# A nanobody against a viral thioredoxin domain

A lone tryptophan stands just ahead of the CGPC motif in our target, a thioredoxin domain-containing protein from a viral metagenome. Its broad ring can offer both a packing surface and a hydrogen bond.

Target sequence: MPQPIIEDTISLQAFLDLLKTNQGLIILKFGAEWCGPCKKIEQQVYAGFNQMPMNVQPIIVDVDDSFELYAFLKSKKMVKSIPTLLCYEKGNVSYVPDHVVVGANVDEINTFFQECFNKAKDLLH

Starting nanobody (VHH): QVQLQESGGGLVQAGGSLRLSCAASEHIPGVVVKGWFRQAPGKEREFVAAINTKIDDTYYADSVKGRFTISRDNAKRTQYLQMSSLKPEDTAVYYCAAKLVSRTRRPPRKFQYWGQGTQVTVSS

Predicted starting complex, target first:
């Protein structure tokens, strides 16, 4: 039973605050309405989020709306293109992600979610 | 009433170049993204290019990367699409668009302002 997906506009400060209270994983998916590849993986990403344990907080970041967060991470070279998913593990209070997948490759995204699932399960123990 | 108006379309031979312009009739408060879309006959409108005006970041459809460049001049309330190495498959009506920032889920995350379109035809 995962946490509800956050789809509202999120500020940089709100993201940093979430890292401080992270109980397992925070997973961000960066995309935009106009992004064709983002649309192609949309169902896969929702399915991956919905399979996560209760200690996972999924976040969908629209780069047009949450542009301050996106710009910060891009300036630090943590995000270069969309779609991108980033995962932050409990205890990581920095902007440097623990796991990353870039692009719309189905197998790479499946691998990313499997890694996140395994780590989230480990943290429940 | 704010209107977006495209210009610079026309007929060009394959390998040629065109520069499209899009002017706004007045300032639109809250614009965060300026974009270009295109629609060929019998096809759905597709994304071409966008620029986030707050961070000056640009995005391109794979089909135009390396050939098209989006830019803007805020003082003139104008955005541009420089098209190079044109191909017959680039033939379409080109639309400029502008998107306002959304602070909630209720407003659609869609472009709210659209131009009327300008025809680009690339001959063999």

Every structure and binding outcome here is predicted by computer, and none has been measured. Residues are numbered sequentially along each chain, without an antibody numbering scheme. Each variant is compared with the working design, the best nanobody so far. Initially that is the starting sequence, which cannot be placed reliably on the target.

## CDR2 and the flanks of CDR3

Q: What do the CDR2 replacements K54P and D57S do?

A: They reduce predicted binding. Two charges go and proline restricts the backbone, but neither design docks convincingly, so contacts cannot supply a reason.

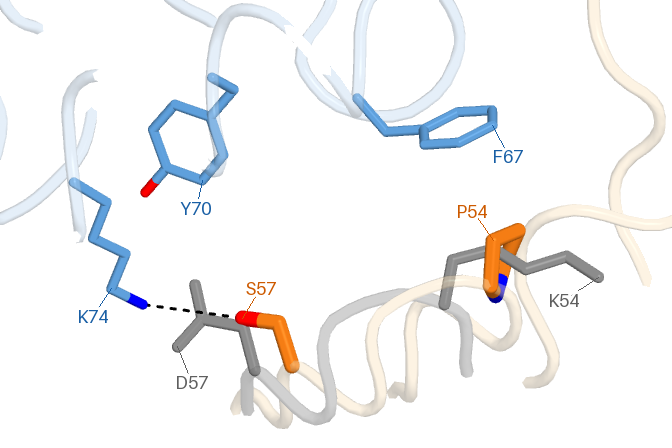
K54P and D57S near target F67, Y70 and K74, with old side chains gray, new ones orange and target residues blue. Dashes in these pictures mark polar contacts in a single prediction; the description keeps to bonds found in a majority of the models.

Q: What about reversing a CDR3 charge with K110E?

A: Predicted binding is reduced. Extra negative charge may suit this acidic target poorly, though there is no dependable pose to check that against.

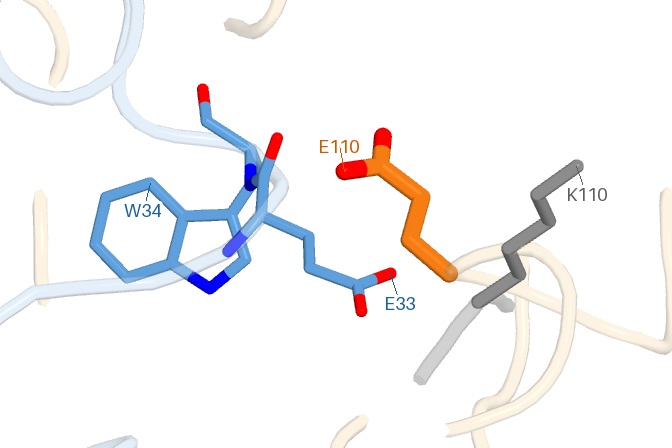
K110E beside target E33 and W34.

Q: How do N52F and I55S fare in CDR2?

A: This pair also reduces predicted binding. A polar amide becomes an aromatic ring and a hydrophobic side chain becomes small and polar, with the nanobody's placement still uncertain.

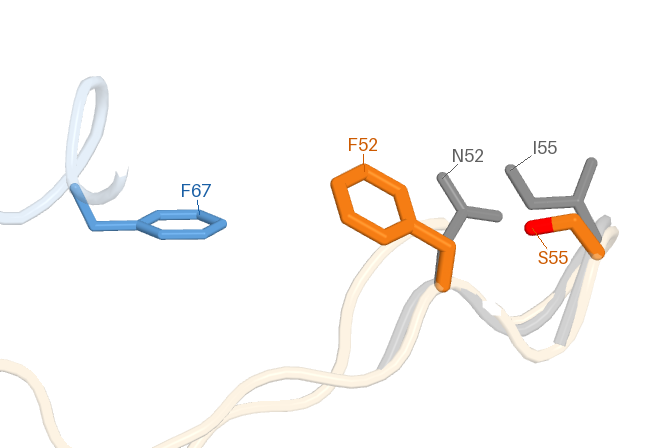
N52F and I55S near target F67, with the old binder superimposed on the new pose.

Q: Suppose CDR3 takes K99H, S102R and F111I together?

A: The result is reduced predicted binding. No clear interface emerges, and the three effects cannot be separated.

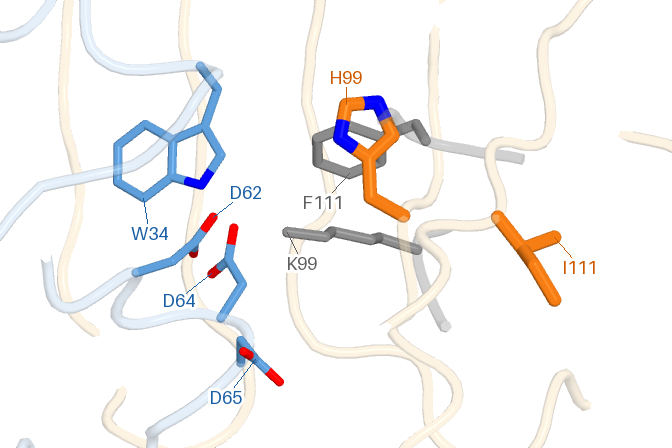
K99H and F111I with target W34, D62, D64 and D65.

Q: And F111V alone, in the same loop?

A: Predicted binding is improved, and F111V enters the working design. The nanobody now has a credible pose, yet V111 makes no consistent contact with the target. The benefit is presumably indirect, perhaps because removing the ring lets CDR3 settle differently.

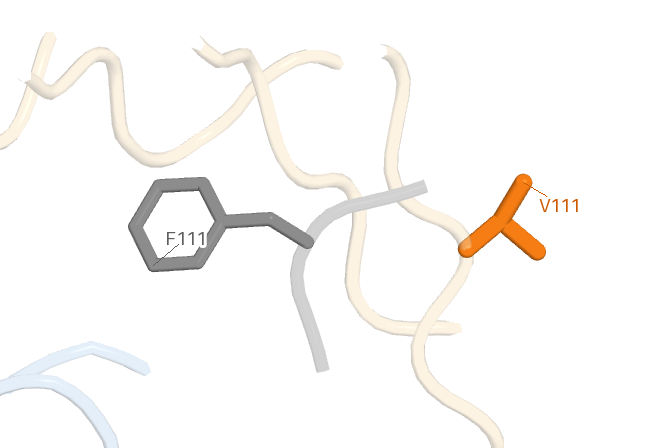
F111V, with the old binder superimposed on the new pose and no target residue near enough to draw.

## Around the target's acidic loop

Q: What follows from Y59K in CDR2 with R103W in CDR3?

A: Predicted binding is greatly reduced, and the pose becomes unreliable. Binder Y59 rests against target A32, W34, C35, D64 and I82 and hydrogen-bonds to D64. Binder R103 hydrogen-bonds to target T9 and forms a salt bridge with D65. Lysine lacks the flat ring and tryptophan lacks the charge, so either replacement could be responsible.

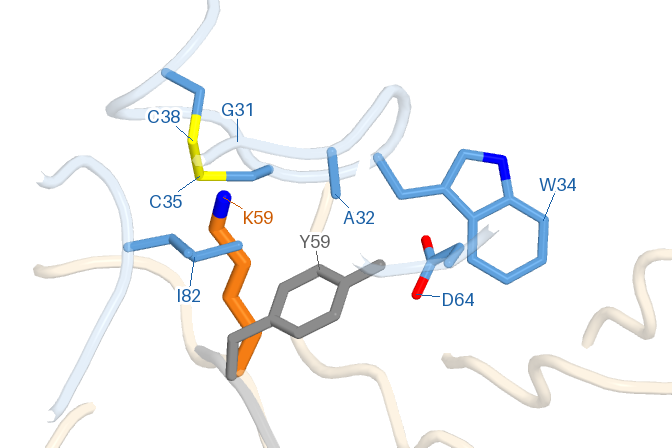
Y59K overlaid on the earlier pose, among target A32, W34, C35, D64 and I82.

Q: What happens with I55V in CDR2 and P108S in CDR3?

A: Together they improve predicted binding, and both are kept. Where I55 touches target F67 and A71, the shorter valine meets Y70 and A71, while binder S108, like the proline, has no lasting contact.

The nanobody shifts. Its N52 gains hydrogen bonds to target D64 and the V63 backbone, and its D57 gains one to Y70, although some packing against target W34, K74 and I82 goes. This reseating may explain the gain, but neither replacement can be credited alone.

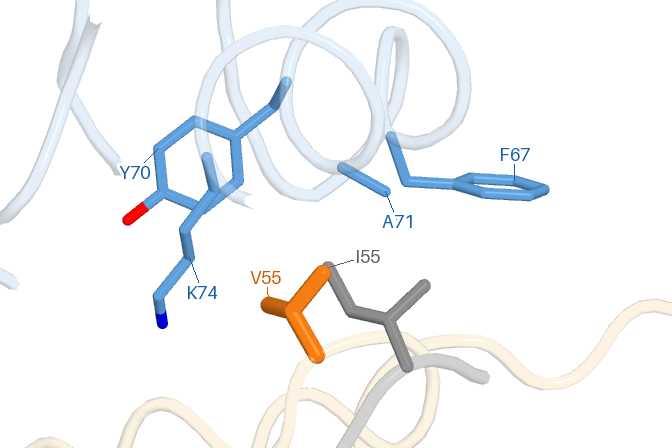
I55V beside target F67, Y70, A71 and K74.

Q: How does R109H in CDR3 compare?

A: Predicted binding is essentially unchanged, so the working design keeps arginine. R109 forms salt bridges with target E33, D62, D64 and D65, whereas histidine only grazes E33 and W34. Binder T104 also picks up contact with target D8. The bridges may be worth little overall, since pairing charges means pulling them away from water.

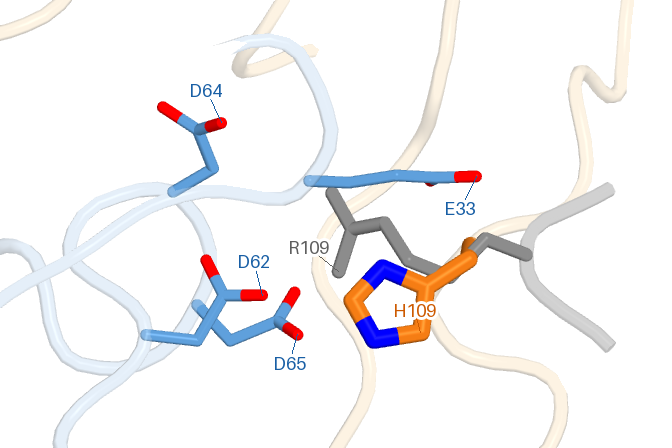
R109H with target E33, D62, D64 and D65.

Q: What does shortening a CDR3 side chain with L100V do?

A: It sharply reduces predicted binding. Leucine only brushes target D65 and valine has no regular partner, but the pose moves. Binder Y59 loses packing against target W34 and D64, and binder K99 trades its salt bridge with D65 for one with E33. Binder R103 gains contacts, apparently without compensating. Valine branches close to the backbone and may reshape the loop.

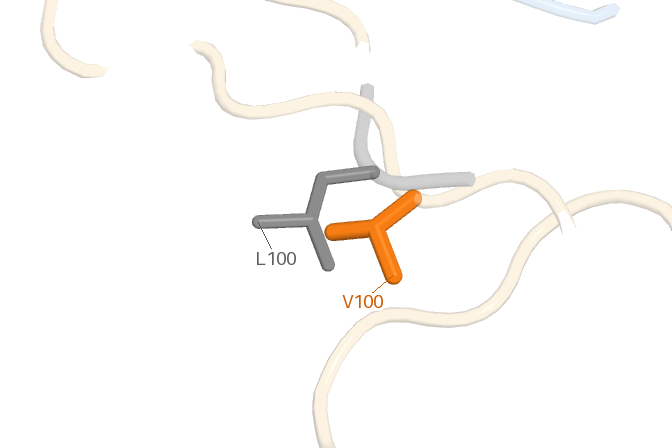
L100V, with no target residue close enough to show.

## The target's helix and the loop leading into it

Q: Where do V32P in CDR1 and V55I in CDR2 lead?

A: To greatly reduced predicted binding, with no trustworthy pose. In the working design, V32 lies against target D64 and F67, and V55 against Y70 and A71. Isoleucine at 55 allows docking in an earlier design, which casts suspicion on the proline without proving the case.

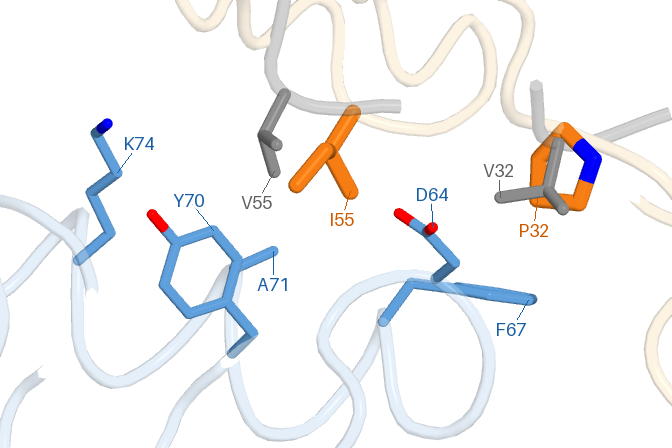
V32P and V55I near target D64, F67, Y70, A71 and K74.

Q: What if CDR2 takes N52S alone?

A: Predicted binding is strongly reduced. Asparagine hydrogen-bonds to target D64 and the V63 backbone, while serine scarcely reaches D64 and is probably too short to do the same job. The loss spreads: binder Y59 leaves target W34 and C35, and binder K99 again switches from D65 to E33.

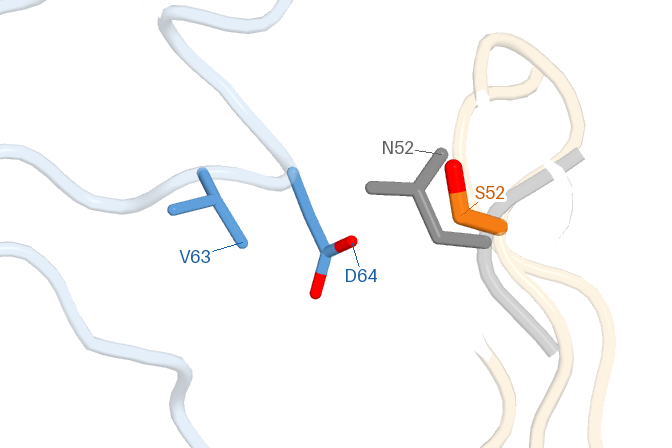
N52S beside target V63 and D64.

Q: How about V32L in CDR1 with D57A in CDR2?

A: Predicted binding is much reduced, and the placement becomes uncertain. Alanine cannot reproduce D57's hydrogen bond to target Y70 or its salt bridge with K74. Leucine may also crowd the space beside target D64 and F67, so the cause remains open.

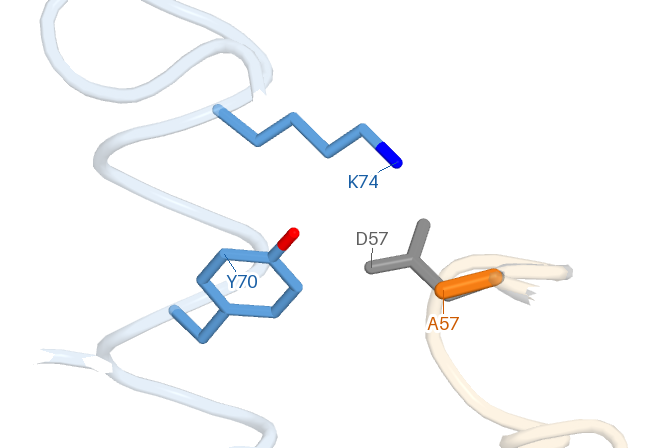
D57A overlaid on the earlier pose, near target Y70 and K74.

Q: What comes of D57I in CDR2 with V101P and R109H in CDR3?

A: Predicted binding is improved, and all three join the working design. I57 gives up the aspartate's polar bonds and makes hydrophobic contact with target Y70 and I82. P101 keeps valine's contacts with target D65 and F67 and may stiffen the loop. H109 sheds arginine's salt bridges but nestles against target E33 and W34, hydrogen-bonding to W34 and, through its own backbone, to E33.

Elsewhere, the backbone of binder V55 gains a hydrogen bond to target K74, and that of binder R105 loses one to D8. Since R109H alone makes little difference, the gain probably needs at least one of its companions.

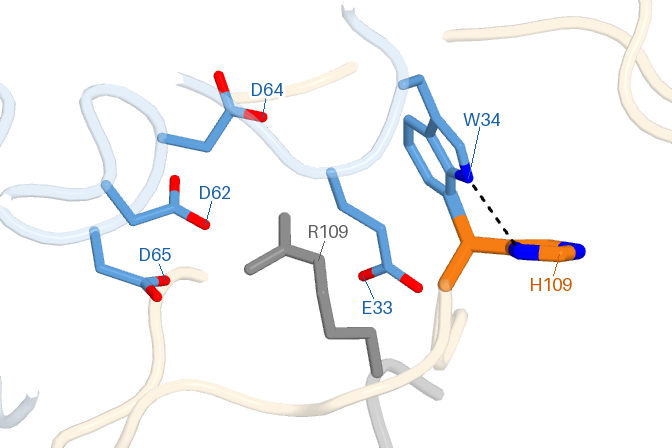
R109H among target E33, W34, D62, D64 and D65.

## CDR3 and the edges of the site

Q: What is the effect of R103V in CDR3?

A: It reduces predicted binding. Valine keeps the hydrogen bond between its backbone and that of target T9 but loses a second bond to T9. Farther away, CDR2 repacks and binder N52 loses both its hydrogen bonds, which may outweigh new contacts with target F67, A71 and I82.

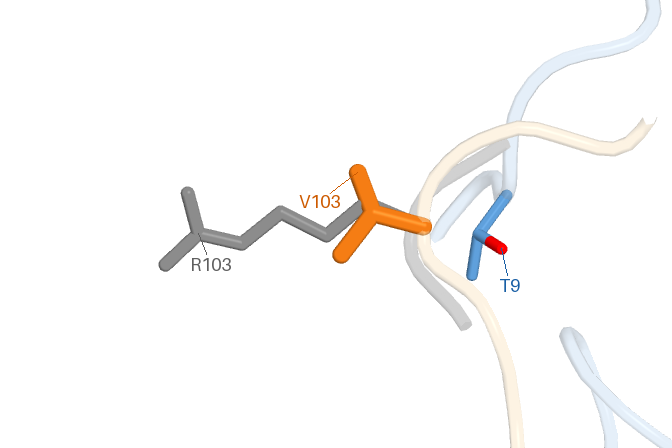
R103V beside target T9.

Q: Suppose the same loop takes P101G and S108V?

A: Predicted binding is heavily reduced. P101 sits against target D65 and F67, whereas glycine only skims D65. Binder position 108 merely swaps a faint contact with target E33 for one with D65. Binder R103 loses its backbone pairing with target T9, and binder R105 its salt bridge with E7. Glycine may loosen the loop, though the valine could contribute.

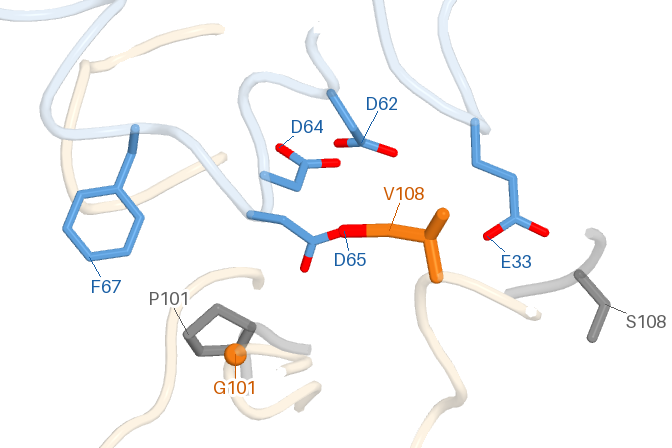
P101G and S108V with target E33, D62, D64, D65 and F67.

Q: And S102P, also in CDR3?

A: Here too, predicted binding is greatly reduced. The backbone of S102 hydrogen-bonds to target T9 and D65, while proline simply leans on D65. Its missing backbone NH and rigid ring are likely causes. Both binder neighbours suffer as well, with P101 leaving target F67 and R103 losing its backbone pairing with T9.

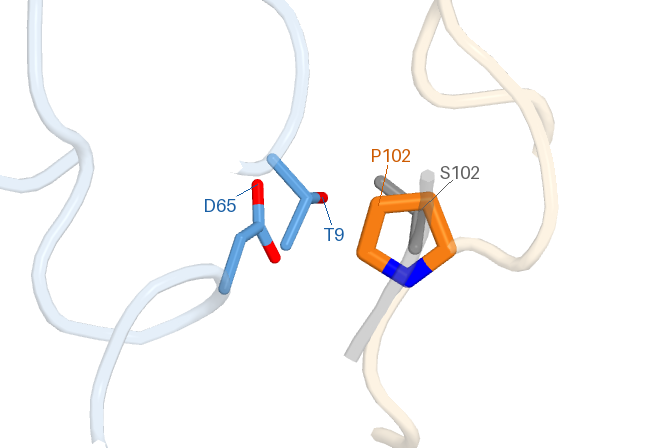
S102P next to target T9 and D65.

Q: What do V55A in CDR2 and H109R in CDR3 do together?

A: They reduce predicted binding severely and leave no reliable pose. Alanine offers less surface to target Y70 and A71, and arginine may not reproduce histidine's fit against target E33 and W34. Arginine serves about equally well in an earlier design, so the alanine or the changed surroundings may be at fault.

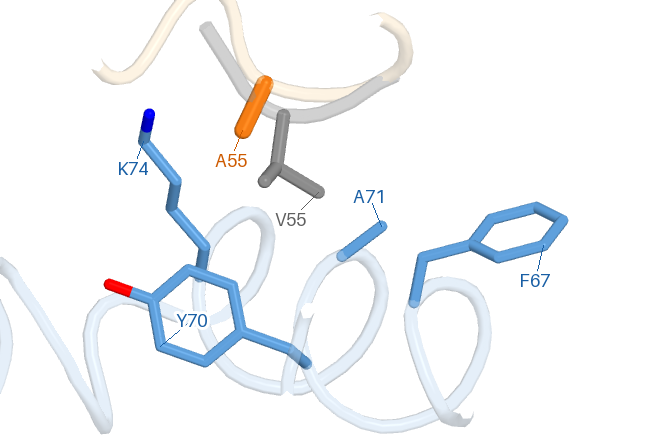
V55A overlaid on the earlier pose, near target F67, Y70, A71 and K74.

## The whole interface

The best design carries I55V, D57I, V101P, P108S, R109H and F111V. Its predicted binding is greatly improved over the start, and its interface is modelled with confidence.

Final sequence: QVQLQESGGGLVQAGGSLRLSCAASEHIPGVVVKGWFRQAPGKEREFVAAINTKVDITYYADSVKGRFTISRDNAKRTQYLQMSSLKPEDTAVYYCAAKLPSRTRRPSHKVQYWGQGTQVTVSS

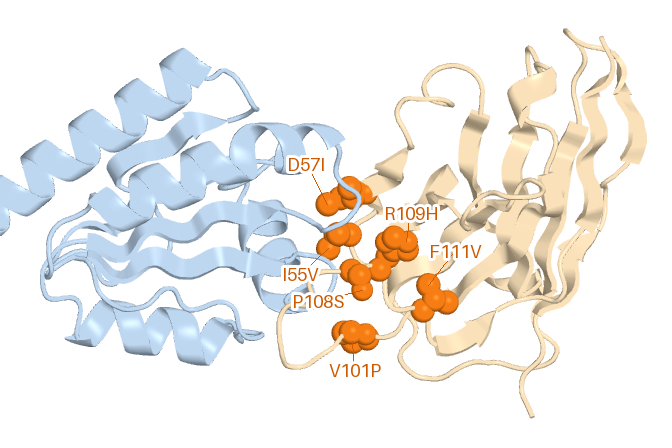
The final complex, with the target pale blue, the binder pale orange and side chains that differ from the start as orange spheres.

The predictions favor surrounding target W34 with aromatic and nonpolar surface, here from binder V33, Y59 and H109 and framework F37, F47 and A50. The target's acidic residues call for well-placed partners: binder N52 and Y59 hydrogen-bond to D64, K99 pairs with D65, and R105 pairs with E7 and E42.

Along the target helix bearing F67, Y70 and A71, the favored side chains are mostly modest and hydrophobic, as in binder V32, V55, I57 and P101, although none of these positions is varied alone. Target T9 is held through the backbone of binder S102 and R103.

The predictions argue against shortening N52, putting proline at 102 or valine at 103, and counting on salt bridges alone. They also favor keeping leucine at 100 and valine at 111, which seem to shape the interface while making little or no contact with the target.